The target was a COX assembly mitochondrial protein from Mucoromycota, and the starting design was a nanobody (VHH) lying across its helices.

Target sequence: MGKTQQSELSNPFVNRETQQLHALTRAEEEACFKDLKQRALVKCSEAVQDFVKCSQDHNVTVVITCRGKARAMNDCLKQYTTQEELDKLKLAKIERKTEILTARART

Starting design: QVQLQESGGGLVQAGGSLRLSCAASGSIDDFGFTGWYRQAPGKQREFVAISVSVVDLFAGSVKGRFTISRDNAKNTVYLQMNSLEPEDTAVYYCNVDYKDTDYWGQGTQVTVSA

Modelled complex:
């Protein structure tokens, strides 16, 4: 979670992981969120395709016929769209940003 | 027991926008998934959009024009409908899967004039 207690101008109890998560710009955080969604869709592609194919049938009631497929899709996507997964993507982006900046400073 | 109330429907000219709201009442702390469906006169109810976790999927006919958003503090899901076409005219229903039970709103009329 990016939420860290900041009660003074500086707070010695802010952990390093939380500080790293705050190093991204708003645009970089949004990119992480989009990446998270895309990765979840790839991981759950079979369940997503099952629902999509079911939902395209014009002669069935989507609510009744496709409900089980919607639940299976939901169960799969929830596994890959947690805050923990998002934080992993954010930290990886911070690490790459730091590596690039460090490499540029050495040149 | 969950009760759902749609609102925000109405009459709009082609190319216009509307935002539908689906407010849930009762003690709800974890939705399974939420969806939007619509039924035009003489047709069967059809899929419009579904929100599953943080992933949103849309029917091909509305993709790129409609988006979903949420206000968890108000237990409300929104359907933002842009670039509306006469073919979007229908009664719109929200649906929530909560503890393996489907809940439905009463519907809100959306009418798009040429």
């Amino acid at each position: 979670m990016g939420k860290t207690q900041q009660s003074e101008l500086s707070n010695p109890f802010v952990n390093r992981e939380t500080q790293q998560l705050h190093a991204l710009t708003r645009a970089e955080e949004e990119a992480c969120f989009k990446d998270l969604k895309q990765r979840a869709l790839v991981k759950c592609s079979e369940a997503v395709q099952d629902f999509v194919k079911c939902s395209q049938d014009h002669n069935v009631t989507v609510v009744i016929t496709c409900r089980g497929k919607a639940r299976a899709m939901n169960d799969c996507l929830k596994q890959y769209t947690t805050q923990e997964e998002l934080d992993k993507l954010k930290l990886a982006k911070i690490e790459r940003k730091t590596e690039i900046l460090t490499a540029r400073a050495r040149t | 027991q969950v009760q759902l109330q749609e609102s925000g429907g109405g009459l709009v000219q082609a190319g216009g926008s509307l935002r539908l709201s689906c407010a849930a009442s009762g003690s709800i702390d974890d939705f399974g998934f939420t969806g939007w469906y619509r039924q035009a006169p003489g047709k069967q109810r059809e899929f419009v959009a579904i929100s599953v976790s943080v992933v949103d999927l849309f029917a091909g006919s509305v993709k790129g024009r409609f988006t979903i958003s949420r206000d968890n503090a108000k237990n409300t899901v929104y359907l933002q409908m842009n670039s509306l076409e006469p073919e979007d005219t229908a009664v719109y229903y929200c649906n929530v899967d909560y503890k393996d039970t489907d809940y439905w709103g009463q519907g809100t009329q959306v009418t798009v004039s040429a």

Every structure and every effect on binding described here was computed, and none was measured. Numbering runs sequentially along each chain and follows no antibody scheme.

The binder's CDR2 covered target Leu41, Phe51, Met73 and Leu77, while Phe33 in CDR1 rested against target Ala70, Arg71 and Asn74. In CDR3, Asp97 and Asp100 formed salt bridges with target Arg71, and Asp102 with target Arg67. Framework residues reached target Phe51, Ser55, Val62 and Val63. Each variant was made from the template, the best design up to that point.

## Variant 1

The edits were p.Asp30Glu in CDR1 and p.Val52Asn in CDR2. Asp30 had no lasting contact, whereas Val52 lay against target Met73, Asn74 and Leu77. Predicted binding was much weaker, and the binder could not be placed reliably. A polar amide probably suited that largely nonpolar site poorly, though neither edit was isolated.

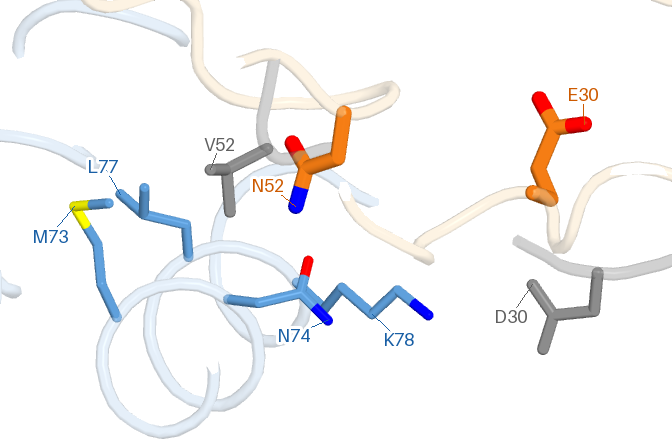
Edits p.Val52Asn and p.Asp30Glu laid onto the template's pose, with old side chains gray, new ones orange, and target Met73, Asn74 and Leu77 blue. Each close-up shows one of several predicted models, with close polar atoms joined by dashes; the text goes by what most predictions agree on, which may be fewer bonds.

## Variant 2

This variant combined p.Gly32Leu in CDR1 with p.Ser53Phe in CDR2. Gly32 had grazed target Lys78, and Ser53 had hydrogen-bonded to target Thr81. The predicted effect was positive, and this became the template.

Leu32 settled against target Ala70, Arg71 and Asn74, and Phe53 against target Leu77, Lys78 and Thr81, plausibly burying more nonpolar surface between them. The binder also shifted, bringing its Phe33 to target Val63 and its Asp97 to target Arg67.

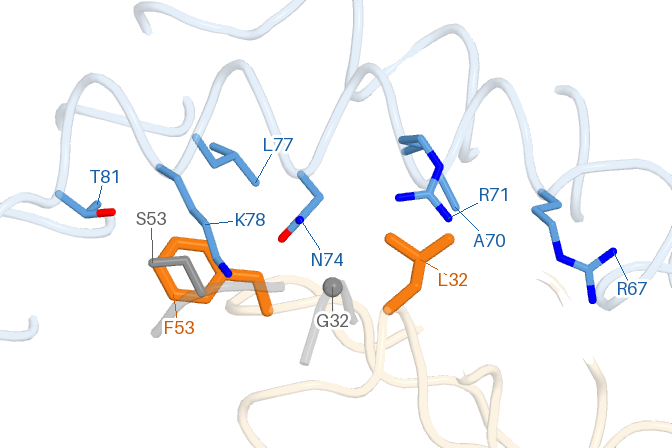
Edits p.Ser53Phe and p.Gly32Leu with target Ala70, Asn74, Leu77 and Thr81.

## Variant 3

Here p.Leu32Asn, p.Val54Asn, p.Val55Trp and p.Asp102Thr came together. Leu32 had covered the patch around target Ala70, the CDR2 valines had met target Lys37 and Met73 respectively, and Asp102 had paired with target Arg67. The result was expected to be a far weaker binder.

Trp55 reached target Lys37, Leu41, Leu77 and Thr81, while binder Phe53 lost the last two, suggesting competition for space. The asparagines made little contact, and Thr102 met target Ile64 instead.

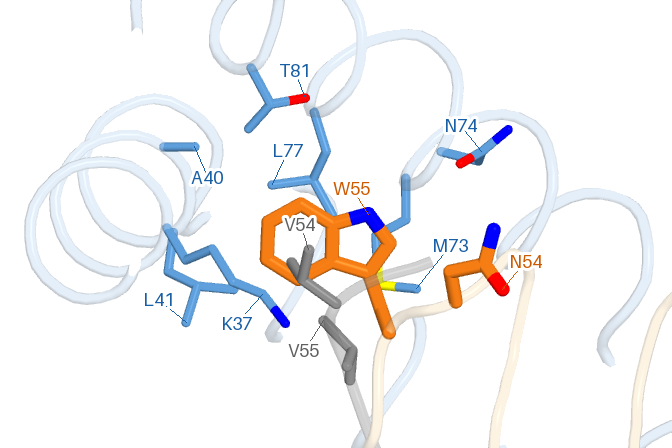
Edits p.Val55Trp and p.Val54Asn with target Lys37, Leu41, Leu77 and Thr81.

## Variant 4

In CDR3, p.Asp97Ala and p.Asp100Ser replaced the salt-bridge partners of target Arg67 and Arg71. The pair was expected to hurt badly. Ala97 only brushed target Arg67 and Ser100 held no contact, so these short, neutral side chains probably left the arginines poorly engaged.

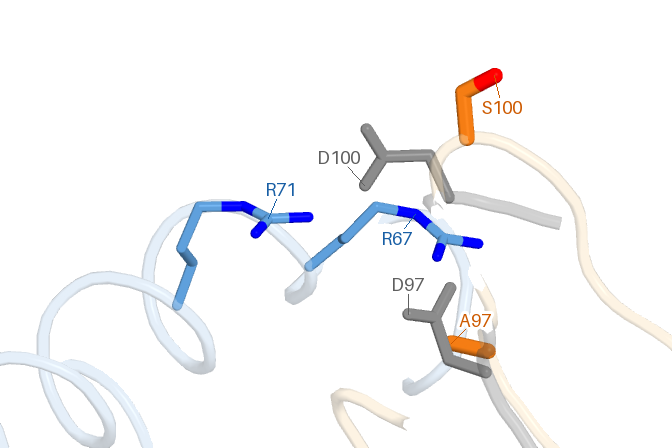
Edits p.Asp97Ala and p.Asp100Ser with target Arg67 and Arg71.

## Variant 5

This variant carried p.Leu32Ile, p.Phe53Trp, p.Asp97Asn and p.Asp102Ser. Leu32 and Phe53 had lined the target helix from Ala70 to Thr81, and the aspartates had paired with target Arg67. The predicted effect was strongly negative. No dependable binding arrangement emerged, leaving altered shape and lost charge inseparable as causes.

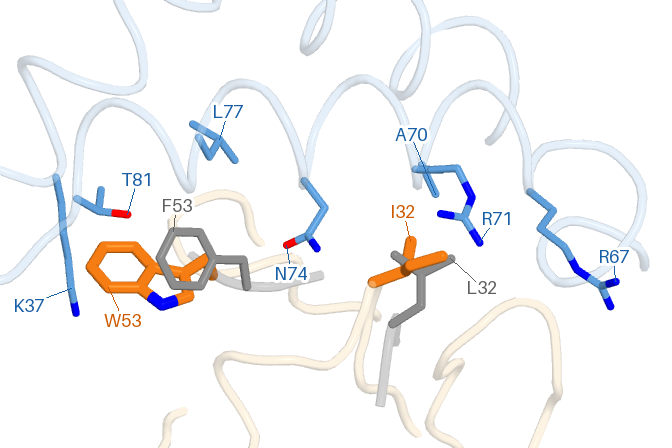
Edits p.Phe53Trp and p.Leu32Ile with target Ala70, Asn74, Leu77 and Thr81.

## Variant 6

The single edit p.Phe33Met replaced a CDR1 ring that had touched target Val63. Predicted binding was essentially unchanged, and the template was kept. The flexible methionine reached target Phe51, Val63, Arg67 and Ala70, while binder Ile50 moved from target Phe51 to Val62. Wider contact did not by itself bring a gain.

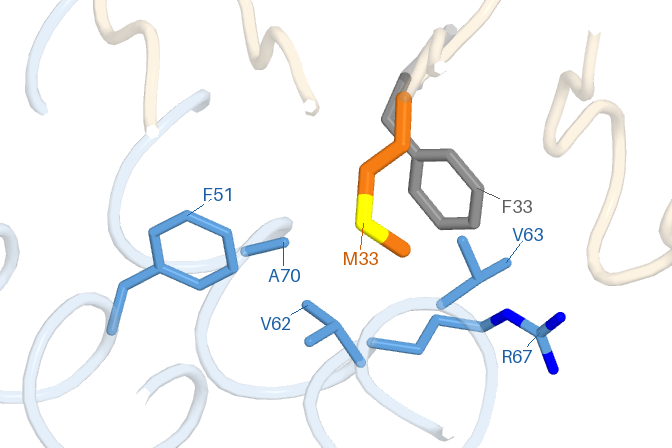
Edit p.Phe33Met with target Phe51, Val63, Arg67 and Ala70.

## Variant 7

The edits were p.Leu32Asp, p.Val55Lys, p.Asp97Asn and p.Asp102Asn. Leu32 had sat by target Ala70, Val55 by target Met73, and the aspartates by target Arg67. A much weaker binder was expected, and its position was uncertain. Putting charges at nonpolar contacts while removing salt bridges may have been too costly.

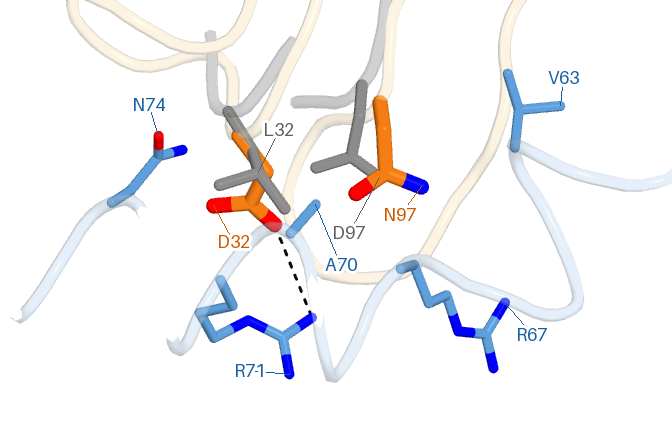
Edits p.Leu32Asp and p.Asp97Asn with target Arg67, Ala70 and Arg71.

## Variant 8

In CDR2, p.Leu57Thr shortened a side chain that had leaned on target Phe51 and Val52. The predicted effect was neutral, so the template stood. Thr57 kept target Phe51 and exchanged target Val52 for Ser55, apparently an even trade for a small, partly polar residue.

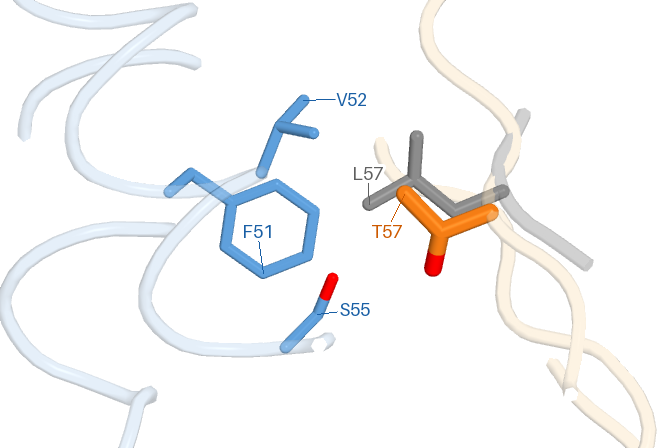
Edit p.Leu57Thr with target Phe51, Val52 and Ser55.

## Variant 9

With p.Leu32Phe, a ring replaced the leucine facing target Ala70, Arg71 and Asn74. Predicted binding was weaker. Phe32 kept those neighbours, but binder Asp97 and Asp100 no longer fitted closely against target Arg67, suggesting that the extra bulk disturbed CDR3.

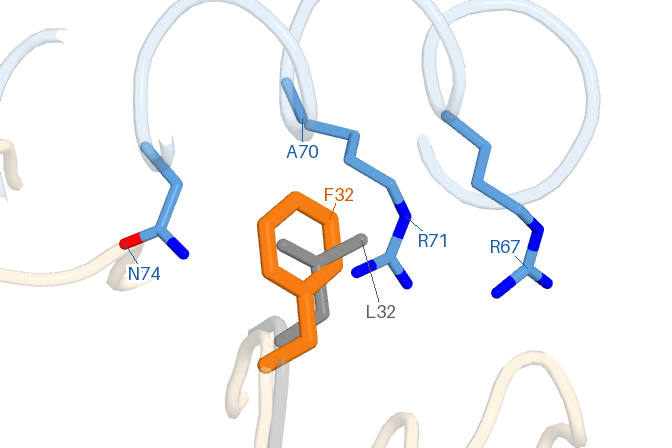
Edit p.Leu32Phe with target Arg67, Ala70, Arg71 and Asn74.

## Variant 10

The CDR2 edits p.Ile50Tyr and p.Leu57Ile changed residues that had both touched target Phe51. They were expected to hurt severely, and the complex had no trustworthy geometry. Crowding by tyrosine was one possible cause, and the altered branching at position 57 another.

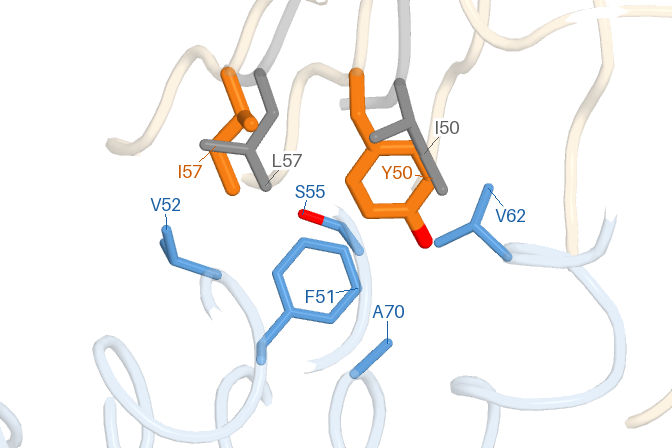
Edits p.Leu57Ile and p.Ile50Tyr with target Phe51, Val52 and Val62.

## Variant 11

This variant joined p.Val54Ala, p.Leu57Met, p.Asp97Trp and p.Asp100Glu. Val54 had met target Lys37, Leu57 target Phe51 and Val52, and the aspartates target Arg67 and Arg71. Predicted binding was far weaker. With no reliable placement, contacts could not explain why, although tryptophan may have been too large for position 97.

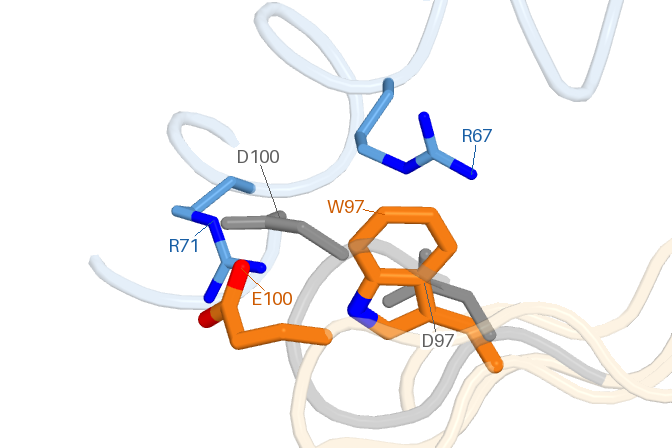
Edits p.Asp97Trp and p.Asp100Glu laid onto the template's pose, with target Arg67 and Arg71.

## Variant 12

The edits were p.Val52Leu and p.Leu57Asp. Binder Val52 had nestled among target Phe51, Ala70 and Met73, and Leu57 had also touched target Phe51. The predicted effect was sharply negative, and the binding mode was unresolved. A larger residue in a snug site, or a charge beside the ring, could have been responsible.

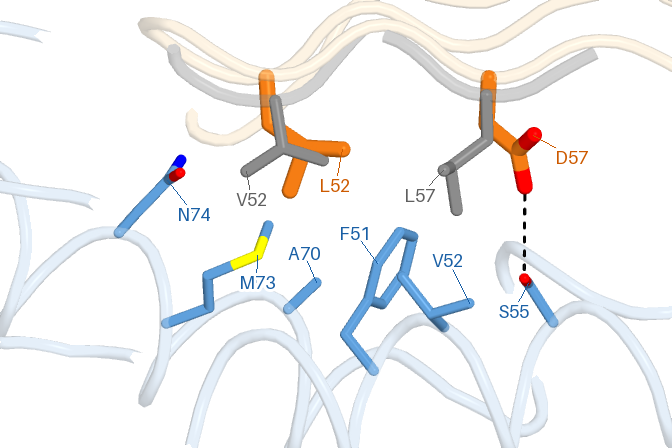
Edits p.Val52Leu and p.Leu57Asp with target Phe51, Ala70 and Met73.

## Variant 13

Here the edits were p.Phe33Trp, p.Val54Ala, p.Asn95Leu and p.Thr101Gly. Phe33 and Val54 had contacted target Val63 and Lys37, while Asn95 and Thr101 in CDR3 had skimmed target Val63 and Arg67. The variant was expected to be a weaker binder.

Trp33 and Leu95 both met target Val63, but Ala54 scarcely reached target Lys37, and binder Asp97 and Asp100 loosened around target Arg67. Those losses may have outweighed the gains.

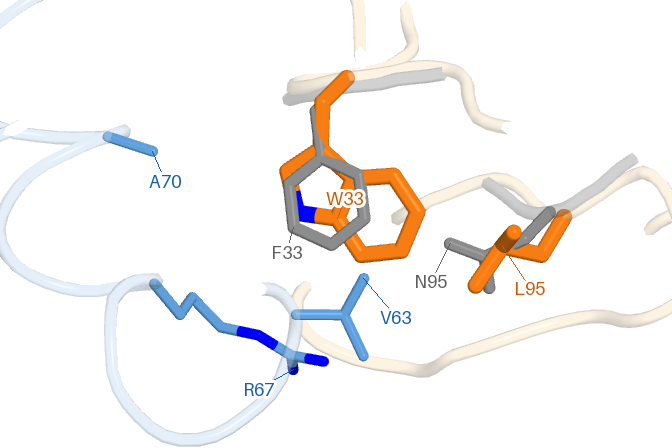
Edits p.Phe33Trp and p.Asn95Leu with target Val63, Arg67 and Ala70.

## Variant 14

On its own, p.Asp97Tyr replaced a salt-bridge partner of target Arg67. This was expected to hurt greatly. Tyr97 still touched the arginine, without the charge pairing, and binder Asp100 lost its close fit there. The ring's bulk may have mattered as well as the missing charge.

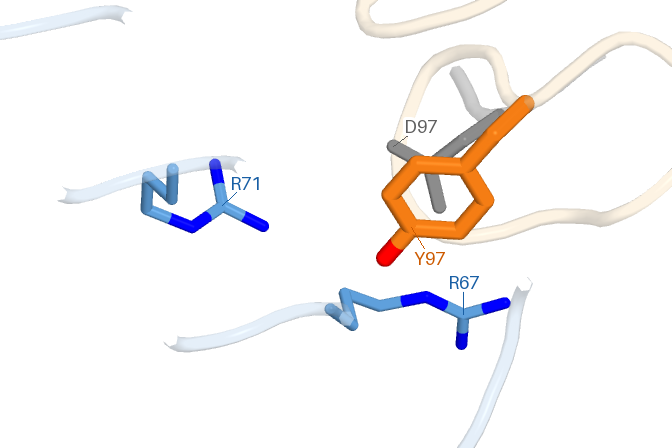
Edit p.Asp97Tyr with target Arg67 and Arg71.

## Variant 15

The edit p.Val54Ile added a carbon to a CDR2 residue that had rested on target Lys37. Predicted binding was stronger, making this the template. Ile54 kept that contact and extended to target Leu41 and Leu77, probably filling nonpolar space beyond valine's reach.

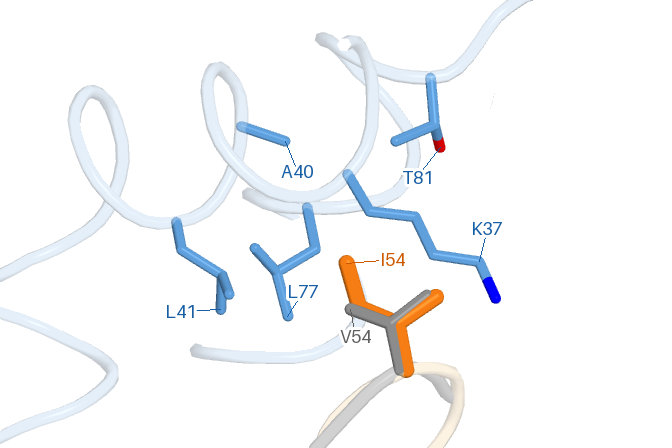
Edit p.Val54Ile with target Lys37, Leu41 and Leu77.

## Variant 16

In CDR2, p.Phe58Tyr added a hydroxyl to a ring with no persistent target contact. It was expected neither to help nor to hurt, and was not kept. Tyr58 likewise stayed clear of the target, the likely reason.

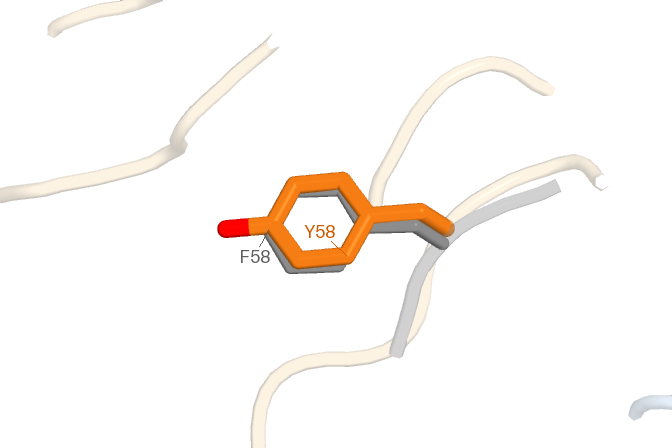
Edit p.Phe58Tyr, with no target residue near enough to draw.

## Variant 17

This variant paired p.Leu32Ala with p.Leu57Phe. Leu32 had covered target Ala70, Arg71 and Asn74, and Leu57 target Phe51 and Val52. The predicted effect was heavily negative.

Phe57 added target Met73, but binder Val55 lost it, binder Ile54 lost target Leu41, and Ala32 made no stable contact. The ring may have displaced its neighbours while alanine left a patch bare.

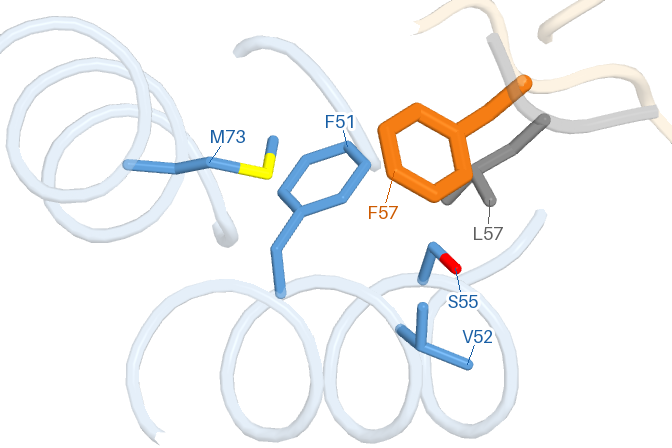
Edit p.Leu57Phe with target Phe51, Val52, Ser55 and Met73.

## Variant 18

The edits were p.Phe33Met, p.Leu57Thr, p.Asp97Thr and p.Asp102Asn. Phe33 had touched target Val63, Leu57 target Phe51 and Val52, and the aspartates had formed salt bridges with target Arg67. The combination was expected to help, and it became the template.

Met33 again spread from target Phe51 to Ala70, Thr57 hydrogen-bonded to target Ser55 and Gln56, and framework Phe47 gained a backbone hydrogen bond with target Asn59. Thr97 stayed against target Arg67 and Asn102 against target Val63. The new hydrogen bonds may have offset the lost salt bridges. No single edit could be credited, and those at positions 33 and 57 had each been neutral alone.

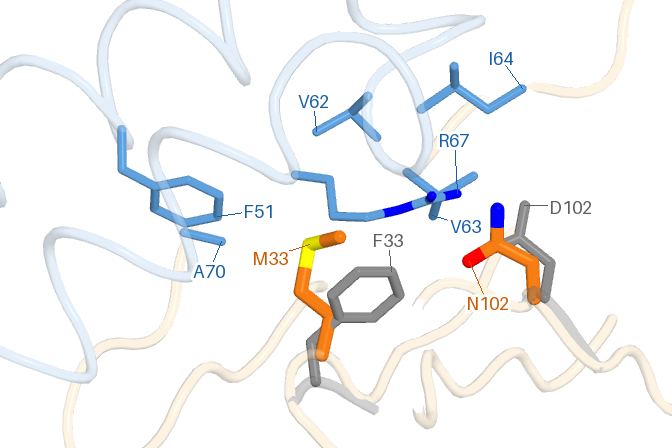
Edits p.Phe33Met and p.Asp102Asn with target Phe51, Val63, Arg67 and Ala70.

## The resulting design

Variant 18 was the best overall, with a confidently modelled interface and much stronger predicted binding than the start. It carried p.Gly32Leu, p.Phe33Met, p.Ser53Phe, p.Val54Ile, p.Leu57Thr, p.Asp97Thr and p.Asp102Asn.

Final design: QVQLQESGGGLVQAGGSLRLSCAASGSIDDFLMTGWYRQAPGKQREFVAISVFIVDTFAGSVKGRFTISRDNAKNTVYLQMNSLEPEDTAVYYCNVTYKDTNYWGQGTQVTVSA

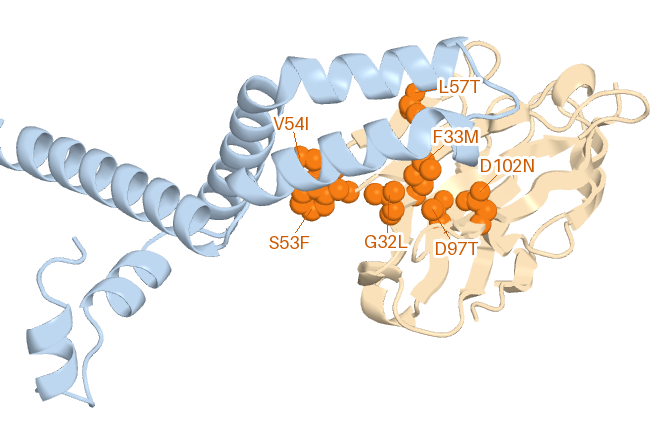
The final complex, with the target pale blue, the binder pale orange and side chains changed from the start as orange spheres.

## What the target wanted

The predictions favored well-fitted nonpolar side chains along the helices: binder Leu32 against target Ala70, Arg71 and Asn74, Phe53 against target Leu77 and Thr81, and Ile54 against target Leu41 and Leu77. Only the gain from Ile54 was isolated. Binder Ile50, Val52 and Val55 were retained, since every combination that changed them fared much worse. Position 33 accepted phenylalanine or methionine.

At the polar sites, the predictions favored a design with Thr57 beside target Ser55 and Gln56, Asp100 paired with target Arg71, and a compact aspartate or threonine at position 97 against target Arg67. Charge at binder positions 97 and 102 was dispensable in the final combination, though other combinations that removed it fared badly.

The clearest things to avoid were aromatic rings at binder positions 32 and 97. Evidence from combined edits also argued against small or polar residues at 32, aspartate or phenylalanine at 57, and removing the acids at 97 and 100 together.